Editing a helical minibinder against a bacterial transcriptional regulator

We start with a 73-residue minibinder that lays two helices against a bacterial transcriptional regulator, or possibly one domain of it. Nothing here has been tested at the bench: structures and outcomes alike are computed.

The target: MDSQEFKRLRKKLGKNQRQMAELLAVSLKAIHSYEQGWRTVPPAVARQVYFLTSRLGAGDHRPCWDVTGCPEERKVNCPAWEFRSGEICWFVNGTLCDGTARKSWDDKMLVCRNCKMFANRVAD

The starting design: GSSSSSSDLERLIRRLRRYARNYIEEVRREAREAASSSGGSGDDAEEYVRDVVNAARQNMALFIDIVLENYLS

A model of the two together, with the target as the first chain:
Amino acid sequence: MDSQEFKRLRKKLGKNQRQMAELLAVSLKAIHSYEQGWRTVPPAVARQVYFLTSRLGAGDHRPCWDVTGCPEERKVNCPAWEFRSGEICWFVNGTLCDGTARKSWDDKMLVCRNCKMFANRVAD
Amino acid sequence: GSSSSSSDLERLIRRLRRYARNYIEEVRREAREAASSSGGSGDDAEEYVRDVVNAARQNMALFIDIVLENYLS
Repeated sequence: MDSQEFKRLRKKLGKNQRQMAELLAVSLKAIHSYEQGWRTVPPAVARQVYFLTSRLGAGDHRPCWDVTGCPEERKVNCPAWEFRSGEICWFVNGTLCDGTARKSWDDKMLVCRNCKMFANRVAD
Repeated sequence: GSSSSSSDLERLIRRLRRYARNYIEEVRREAREAASSSGGSGDDAEEYVRDVVNAARQNMALFIDIVLENYLS
């Protein structure tokens, strides 16, 4: 998440910088730094912003395994299935969309950012 | 099934708590690595790590709520 995306999503949530700091449990200085591009938005903060943004819309509630046609063996071994979180699979660490779990959320986002589960539910 | 559902819910909560602890621990490690790579001051690095860990705790609280809501629905 870059500074322009962070600012855009804050405005989409209808929050000023102080309200955003309270919502994310980070300092006001941190919010300012993210929006000025002086500090990278941390993955954990970005994930929270994406989650809150996804809650704004009347979205598609179908789990990822129905939308992407995930193979049964992969599905039943995936944390998204285990934790009944197929609606927010992009939020869940350790998902097996590429056959193996990614080591970091940034690596996971390389897969998720181009997936319709994320693009249709979070990016809009 | 009240007895089976209660036992299954208890197991789910235990797994969720373990998942959340592992997530927060991984986030803390990644934040410390990112802070050292950025070359910021020690105070700025500590603030960065603290902010990231706080966000991770909030993320897991929200996640646990969603998992339990979906389990009960």

The binder's first helix rests on target Phe83, with binder Arg15 forming a salt bridge to neighbouring Glu82. The second runs from target Arg39 and Pro42, past Ala44 and Val45, to a hydrophobic patch that includes Phe51, Ile88 and Phe91. Each mutant is made from, and compared with, the best design so far, which we call the template.

1. The Ile66Phe change, in the second helix, seems to do nothing to predicted binding. Isoleucine touches target Phe51 and Ile88; the ring keeps Ile88 but trades Phe51 for Ser85 and Glu87. One hydrophobic side chain apparently stands in for another, and the template stays.

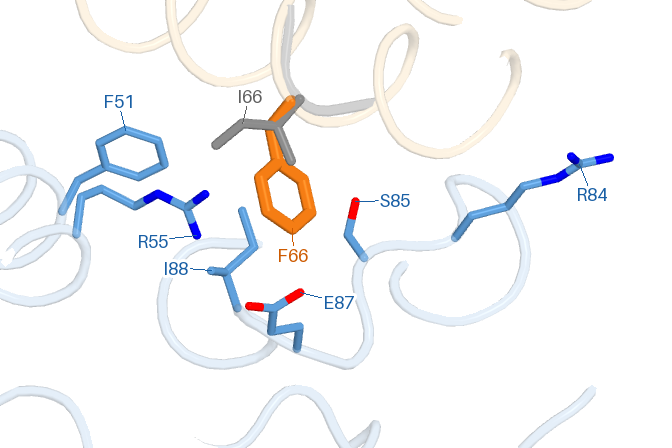
Ile66Phe near target Phe51, Ser85, Glu87 and Ile88, with the old side chain gray, the new one orange and target residues blue. These views use one predicted model apiece and draw its polar contacts as dashes; the text counts only contacts that most of the models share.

2. With Arg15Trp, in the first helix, predicted affinity is lower than the template's. Tryptophan reaches target Phe83 and Val92 but cannot pair with Glu82, and binder Leu16, Tyr19 and Phe63 all lose Phe83. The bulky ring probably costs both a salt bridge and its neighbours' fit.

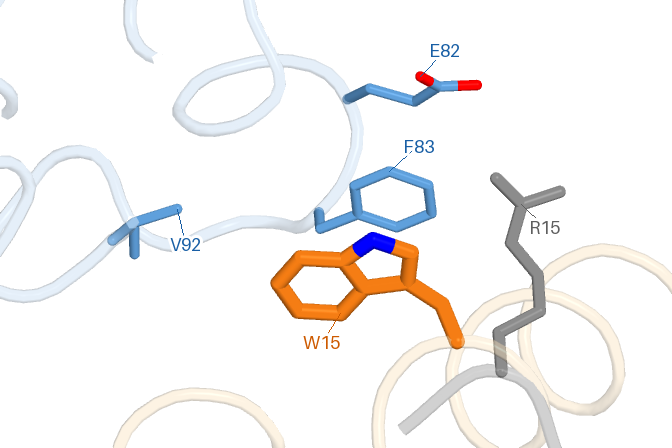
Arg15Trp with target Glu82, Phe83 and Val92.

3. Flagging Glu26Val with Glu30Arg: probably looser than the template, by prediction. Both first-helix glutamates only graze the target. Valine finds no stable partner, while arginine hydrogen-bonds to the backbone of target Lys103. The contacts don't explain the decline, and we cannot separate the edits.

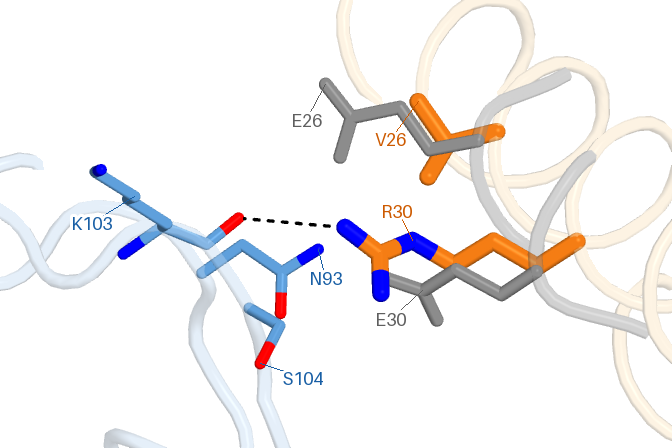
Glu26Val and Glu30Arg with target Asn93, Lys103 and Ser104.

4. The Asn70Tyr change, near the binder's C-terminus, seems to hurt predicted binding badly. Asparagine hydrogen-bonds to the backbone of target Arg84, whereas tyrosine merely leans on that residue. Farther off, binder Asp51 loses target Val26 and binder Gln58 its bond to target Gln48. A compact polar group likely suits this loop better.

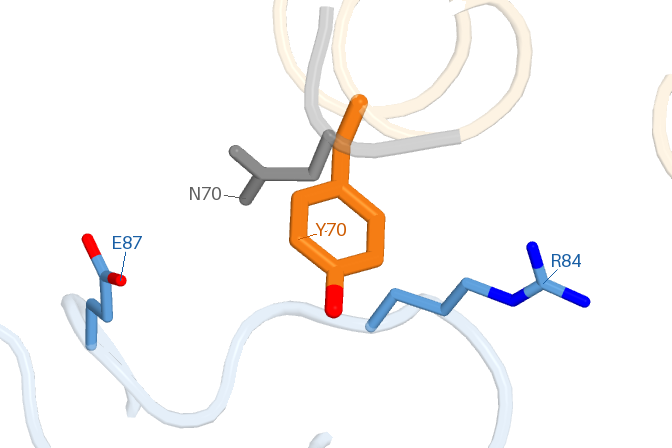
Asn70Tyr with target Arg84 and Glu87.

5. For Leu16Gly with Ile66Leu, modelled affinity falls below the template's. Leucine at 66 keeps target Phe51 and Ile88 and adds Glu87, but glycine at 16 all but abandons target Phe83. Glycine also tends to destabilize helices, making it the likelier culprit, though neither edit is tried alone.

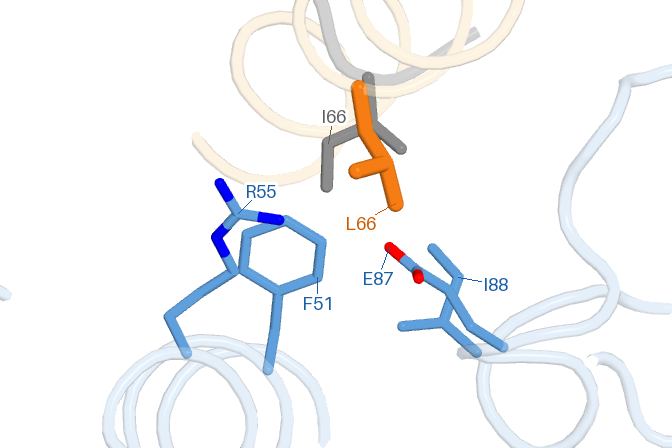
Ile66Leu with target Phe51, Glu87 and Ile88.

6. Flagging Glu30Phe: predicted to be looser than the template. Glutamate brushes target Lys103 and Ser104; phenylalanine settles against nothing, and binder Gln58 loses its bond to target Gln48. Both replacements at 30 remove a negative charge near a lysine, which may matter, though the contact is faint.

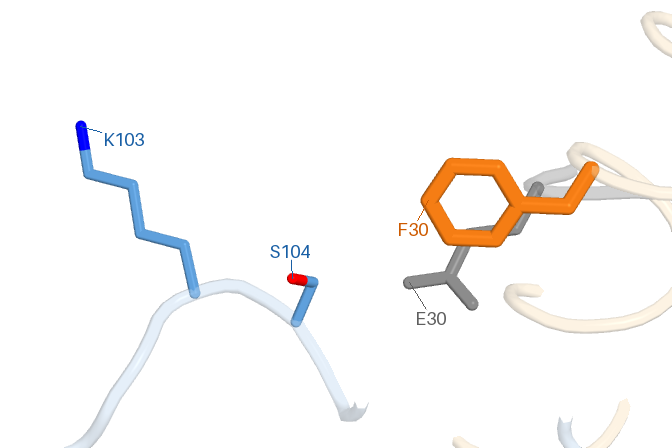
Glu30Phe with target Lys103 and Ser104.

7. The Tyr48Gln change, in the second helix, seems to leave predicted binding about where it is. Tyrosine lies against target Arg39 and Pro42, and glutamine holds only Arg39. This ring's contact with the proline appears dispensable, and we keep the template.

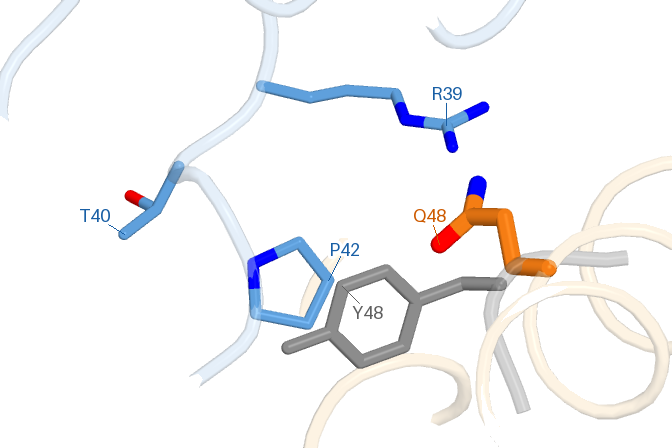
Tyr48Gln with target Arg39 and Pro42.

8. With Ala55Val, midway along the second helix, predicted affinity is higher than the template's. Valine keeps alanine's contacts with target Ala44 and Val45 and extends to target Gln48, plausibly filling spare room. Target Gln48 switches its hydrogen bond from binder Gln58 to Asn59, and binder Tyr23 gains one to target Arg47. This mutant becomes the template.

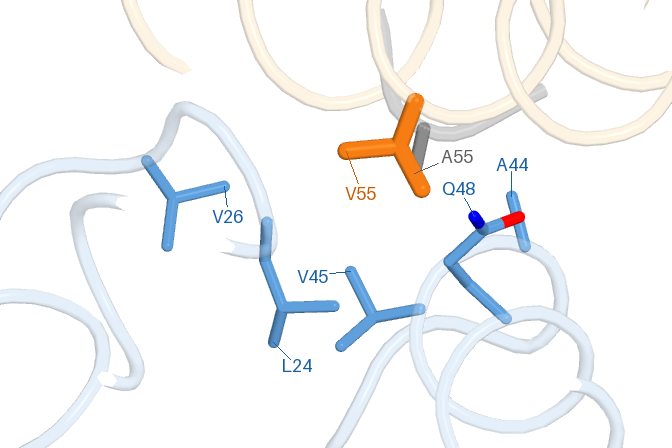
Ala55Val with target Ala44, Val45 and Gln48.

9. Flagging Tyr23Gln, in the first helix: probably indistinguishable from the new template in predicted binding. Tyrosine bonds to target Arg47 and touches Asn93; glutamine gives up Arg47 and bonds to Asn93 instead. That may be an even exchange, and Tyr23 stays.

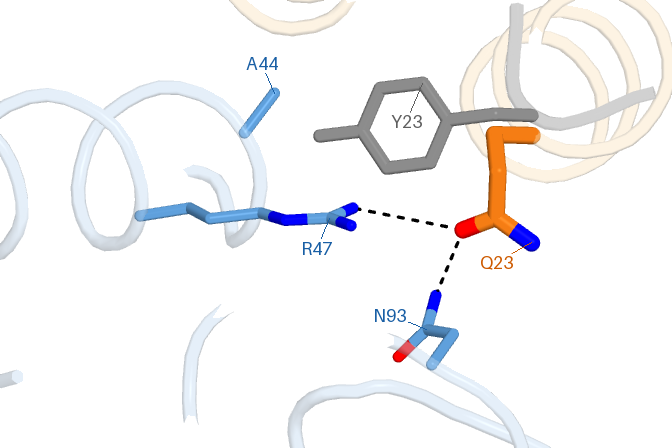
Tyr23Gln with target Arg47 and Asn93.

10. The Tyr23Lys and Ile66Gly changes together seem to hurt predicted binding severely. The binder can no longer be placed reliably, so we have no new contacts to read. Lysine could repel target Arg47, tyrosine's partner, and glycine removes the side chain that covers target Phe51 and Ile88. Either could be responsible.

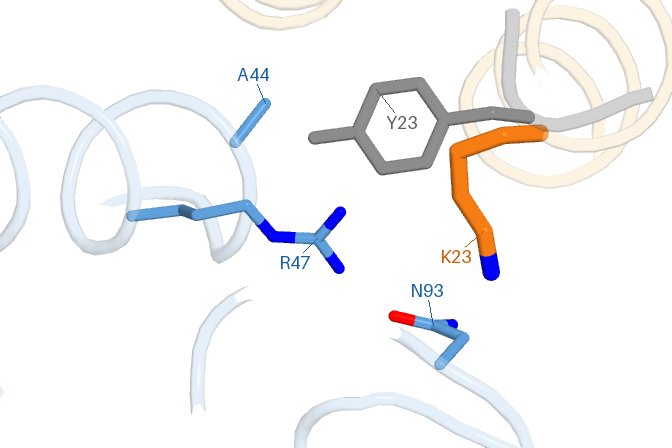
Tyr23Lys with target Ala44, Arg47 and Asn93.

11. For Tyr19Met with Asn59Leu, computed affinity is far below the template's. Methionine keeps target Phe83 but loses Asn93 and the bond to its backbone. In the second helix, leucine touches target Arg47, Gln48 and Phe91, but cannot reproduce asparagine's hydrogen bonds to the Ala44 backbone and Gln48 side chain. Stranding those polar partners may be costly, although the edits are confounded.

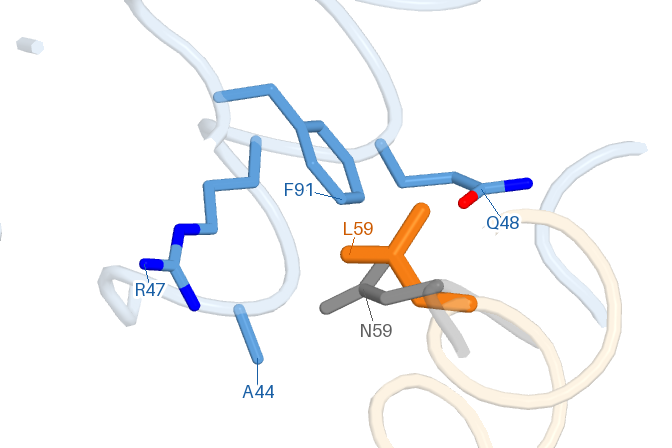
Asn59Leu with target Ala44, Arg47, Gln48 and Phe91.

12. Flagging Tyr19Lys: predicted to bind about as well as the template, which stays. Like methionine, lysine keeps target Phe83 and loses Asn93. Other contacts shift, with binder Asp44 gaining a salt bridge to target Lys29 and binder Tyr23 losing its bond to target Arg47. This tolerance at 19 points toward Asn59Leu as the previous mutant's problem.

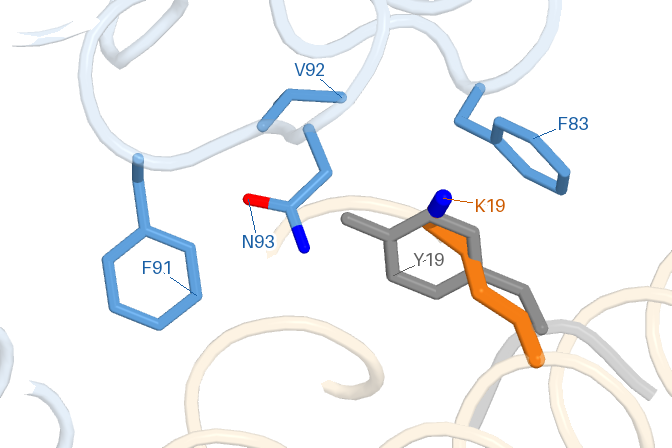
Tyr19Lys with target Phe83 and Asn93.

13. The Tyr71Asn change, at the end of the second helix, seems to hurt modelled binding. Tyrosine lies against target Arg84, and asparagine offers it a hydrogen bond instead. A broad ring against arginine is presumably worth more than an exposed bond that competes with water.

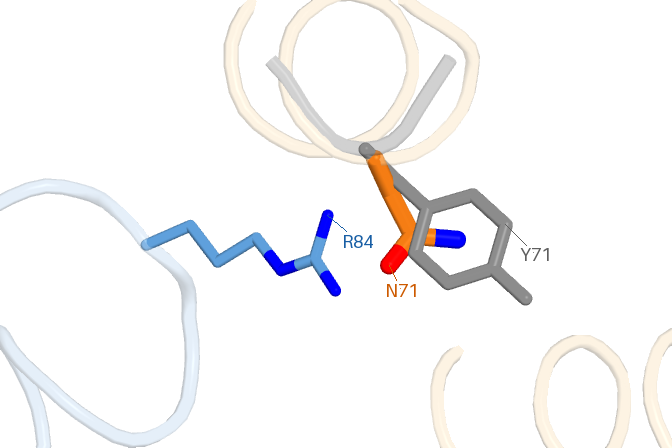
Tyr71Asn with target Arg84.

14. With Tyr23Val and Phe63Trp, predicted affinity roughly matches the template's, so neither is kept. Valine hardly reaches tyrosine's partners, target Arg47 and Asn93. Tryptophan, in the second helix, keeps target Phe83 and Phe91 and bonds to Ser85, but lets go of Ile88 and Val92. Both edits may be neutral, or they may cancel.

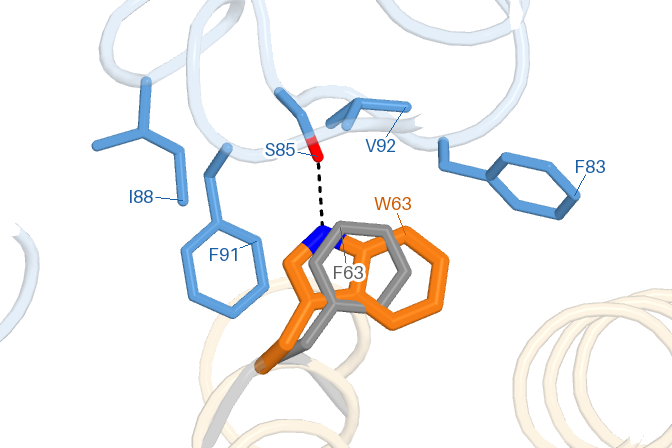
Phe63Trp with target Phe83, Ser85, Ile88, Phe91 and Val92.

15. Flagging Ile66Asp: expected to be looser than the template. Aspartate loses target Phe51 and only skims Ile88, while binder Tyr23 loses its bond to target Arg47. Since phenylalanine is tolerated here, we infer that this patch needs hydrophobic cover, which a short, charged side chain cannot give.

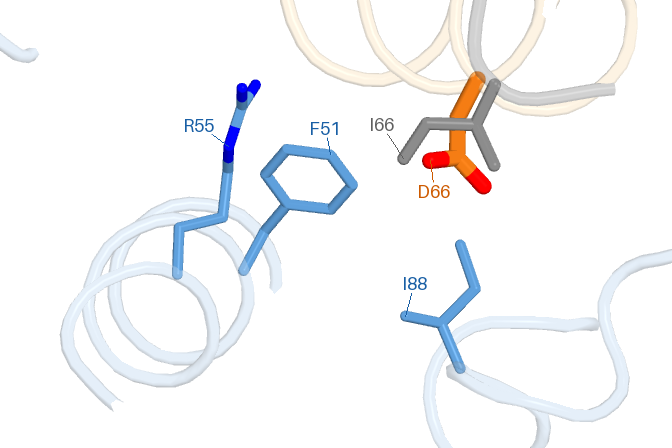
Ile66Asp with target Phe51 and Ile88.

16. The Arg15Lys and Tyr48Trp changes together seem to help predicted binding. Lysine preserves the salt bridge to target Glu82 and the contact with Phe83. Tryptophan keeps target Arg39 and Pro42 and adds a hydrogen bond to Tyr34. Elsewhere, binder Asp44 pairs with target Lys29, and binder Asn70 bonds to target Glu87. Tryptophan's added reach is a plausible cause, but neither edit is isolated. Both enter the template.

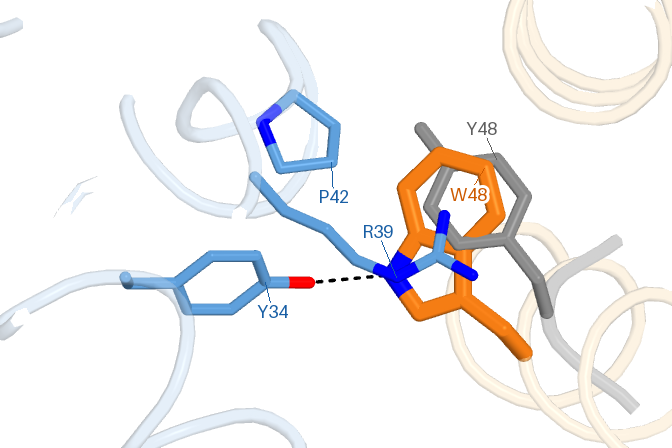
Tyr48Trp with target Tyr34, Arg39 and Pro42.

17. For Asp51Asn with Asn59Lys, predicted affinity drops far below the template's, and no dependable bound arrangement emerges. Binder Asp51 touches target Val26 in the template, and its replacement is similar in shape, though uncharged. Lysine puts a long, positive side chain near target Arg47, where asparagine bonds to Ala44 and Gln48. That looks the more disruptive edit, but remains an inference.

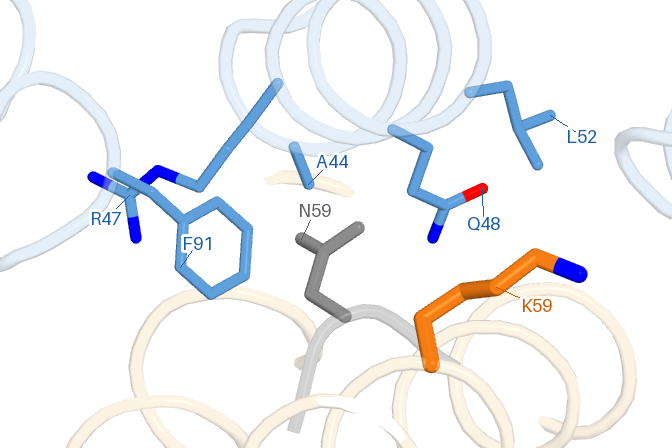
Asn59Lys with target Ala44, Arg47, Gln48 and Phe91.

The best design overall is therefore mutant 16, carrying Arg15Lys, Tyr48Trp and Ala55Val. It is predicted to bind far better than the start, with a confidently modelled interface.

Its sequence: GSSSSSSDLERLIRKLRRYARNYIEEVRREAREAASSSGGSGDDAEEWVRDVVNVARQNMALFIDIVLENYLS

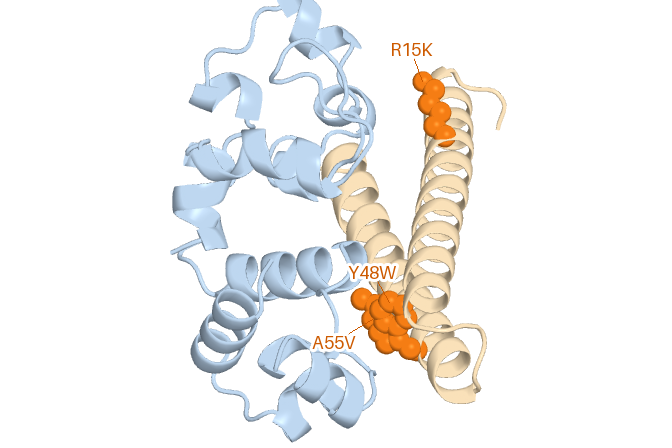
The final complex, with the target pale blue, the binder pale orange and the side chains that differ from the start as orange spheres.

So what does this target want? The predictions favor hydrophobic cover along its binding face: valine at binder 55 against target Ala44 and Val45, a sizeable nonpolar residue at 66 by target Ile88, and probably leucine at 16 and an aromatic at 63 against target Phe83. They favor a positive charge at binder 15 for target Glu82, with lysine there and tryptophan at 48 supported as a pair. At the far end, they prefer asparagine at 70 and tyrosine at 71, both meeting target Arg84. Asparagine at 59, bonding to target Ala44 and Gln48, also looks important, though it is only ever changed alongside another edit.

Binder positions 19 and 23 are more forgiving. The predictions argue against bulky rings at 15 or 70, aspartate at 66 and replacing Glu30, and, less certainly, against glycine at 16 or 66 and leucine or lysine at 59.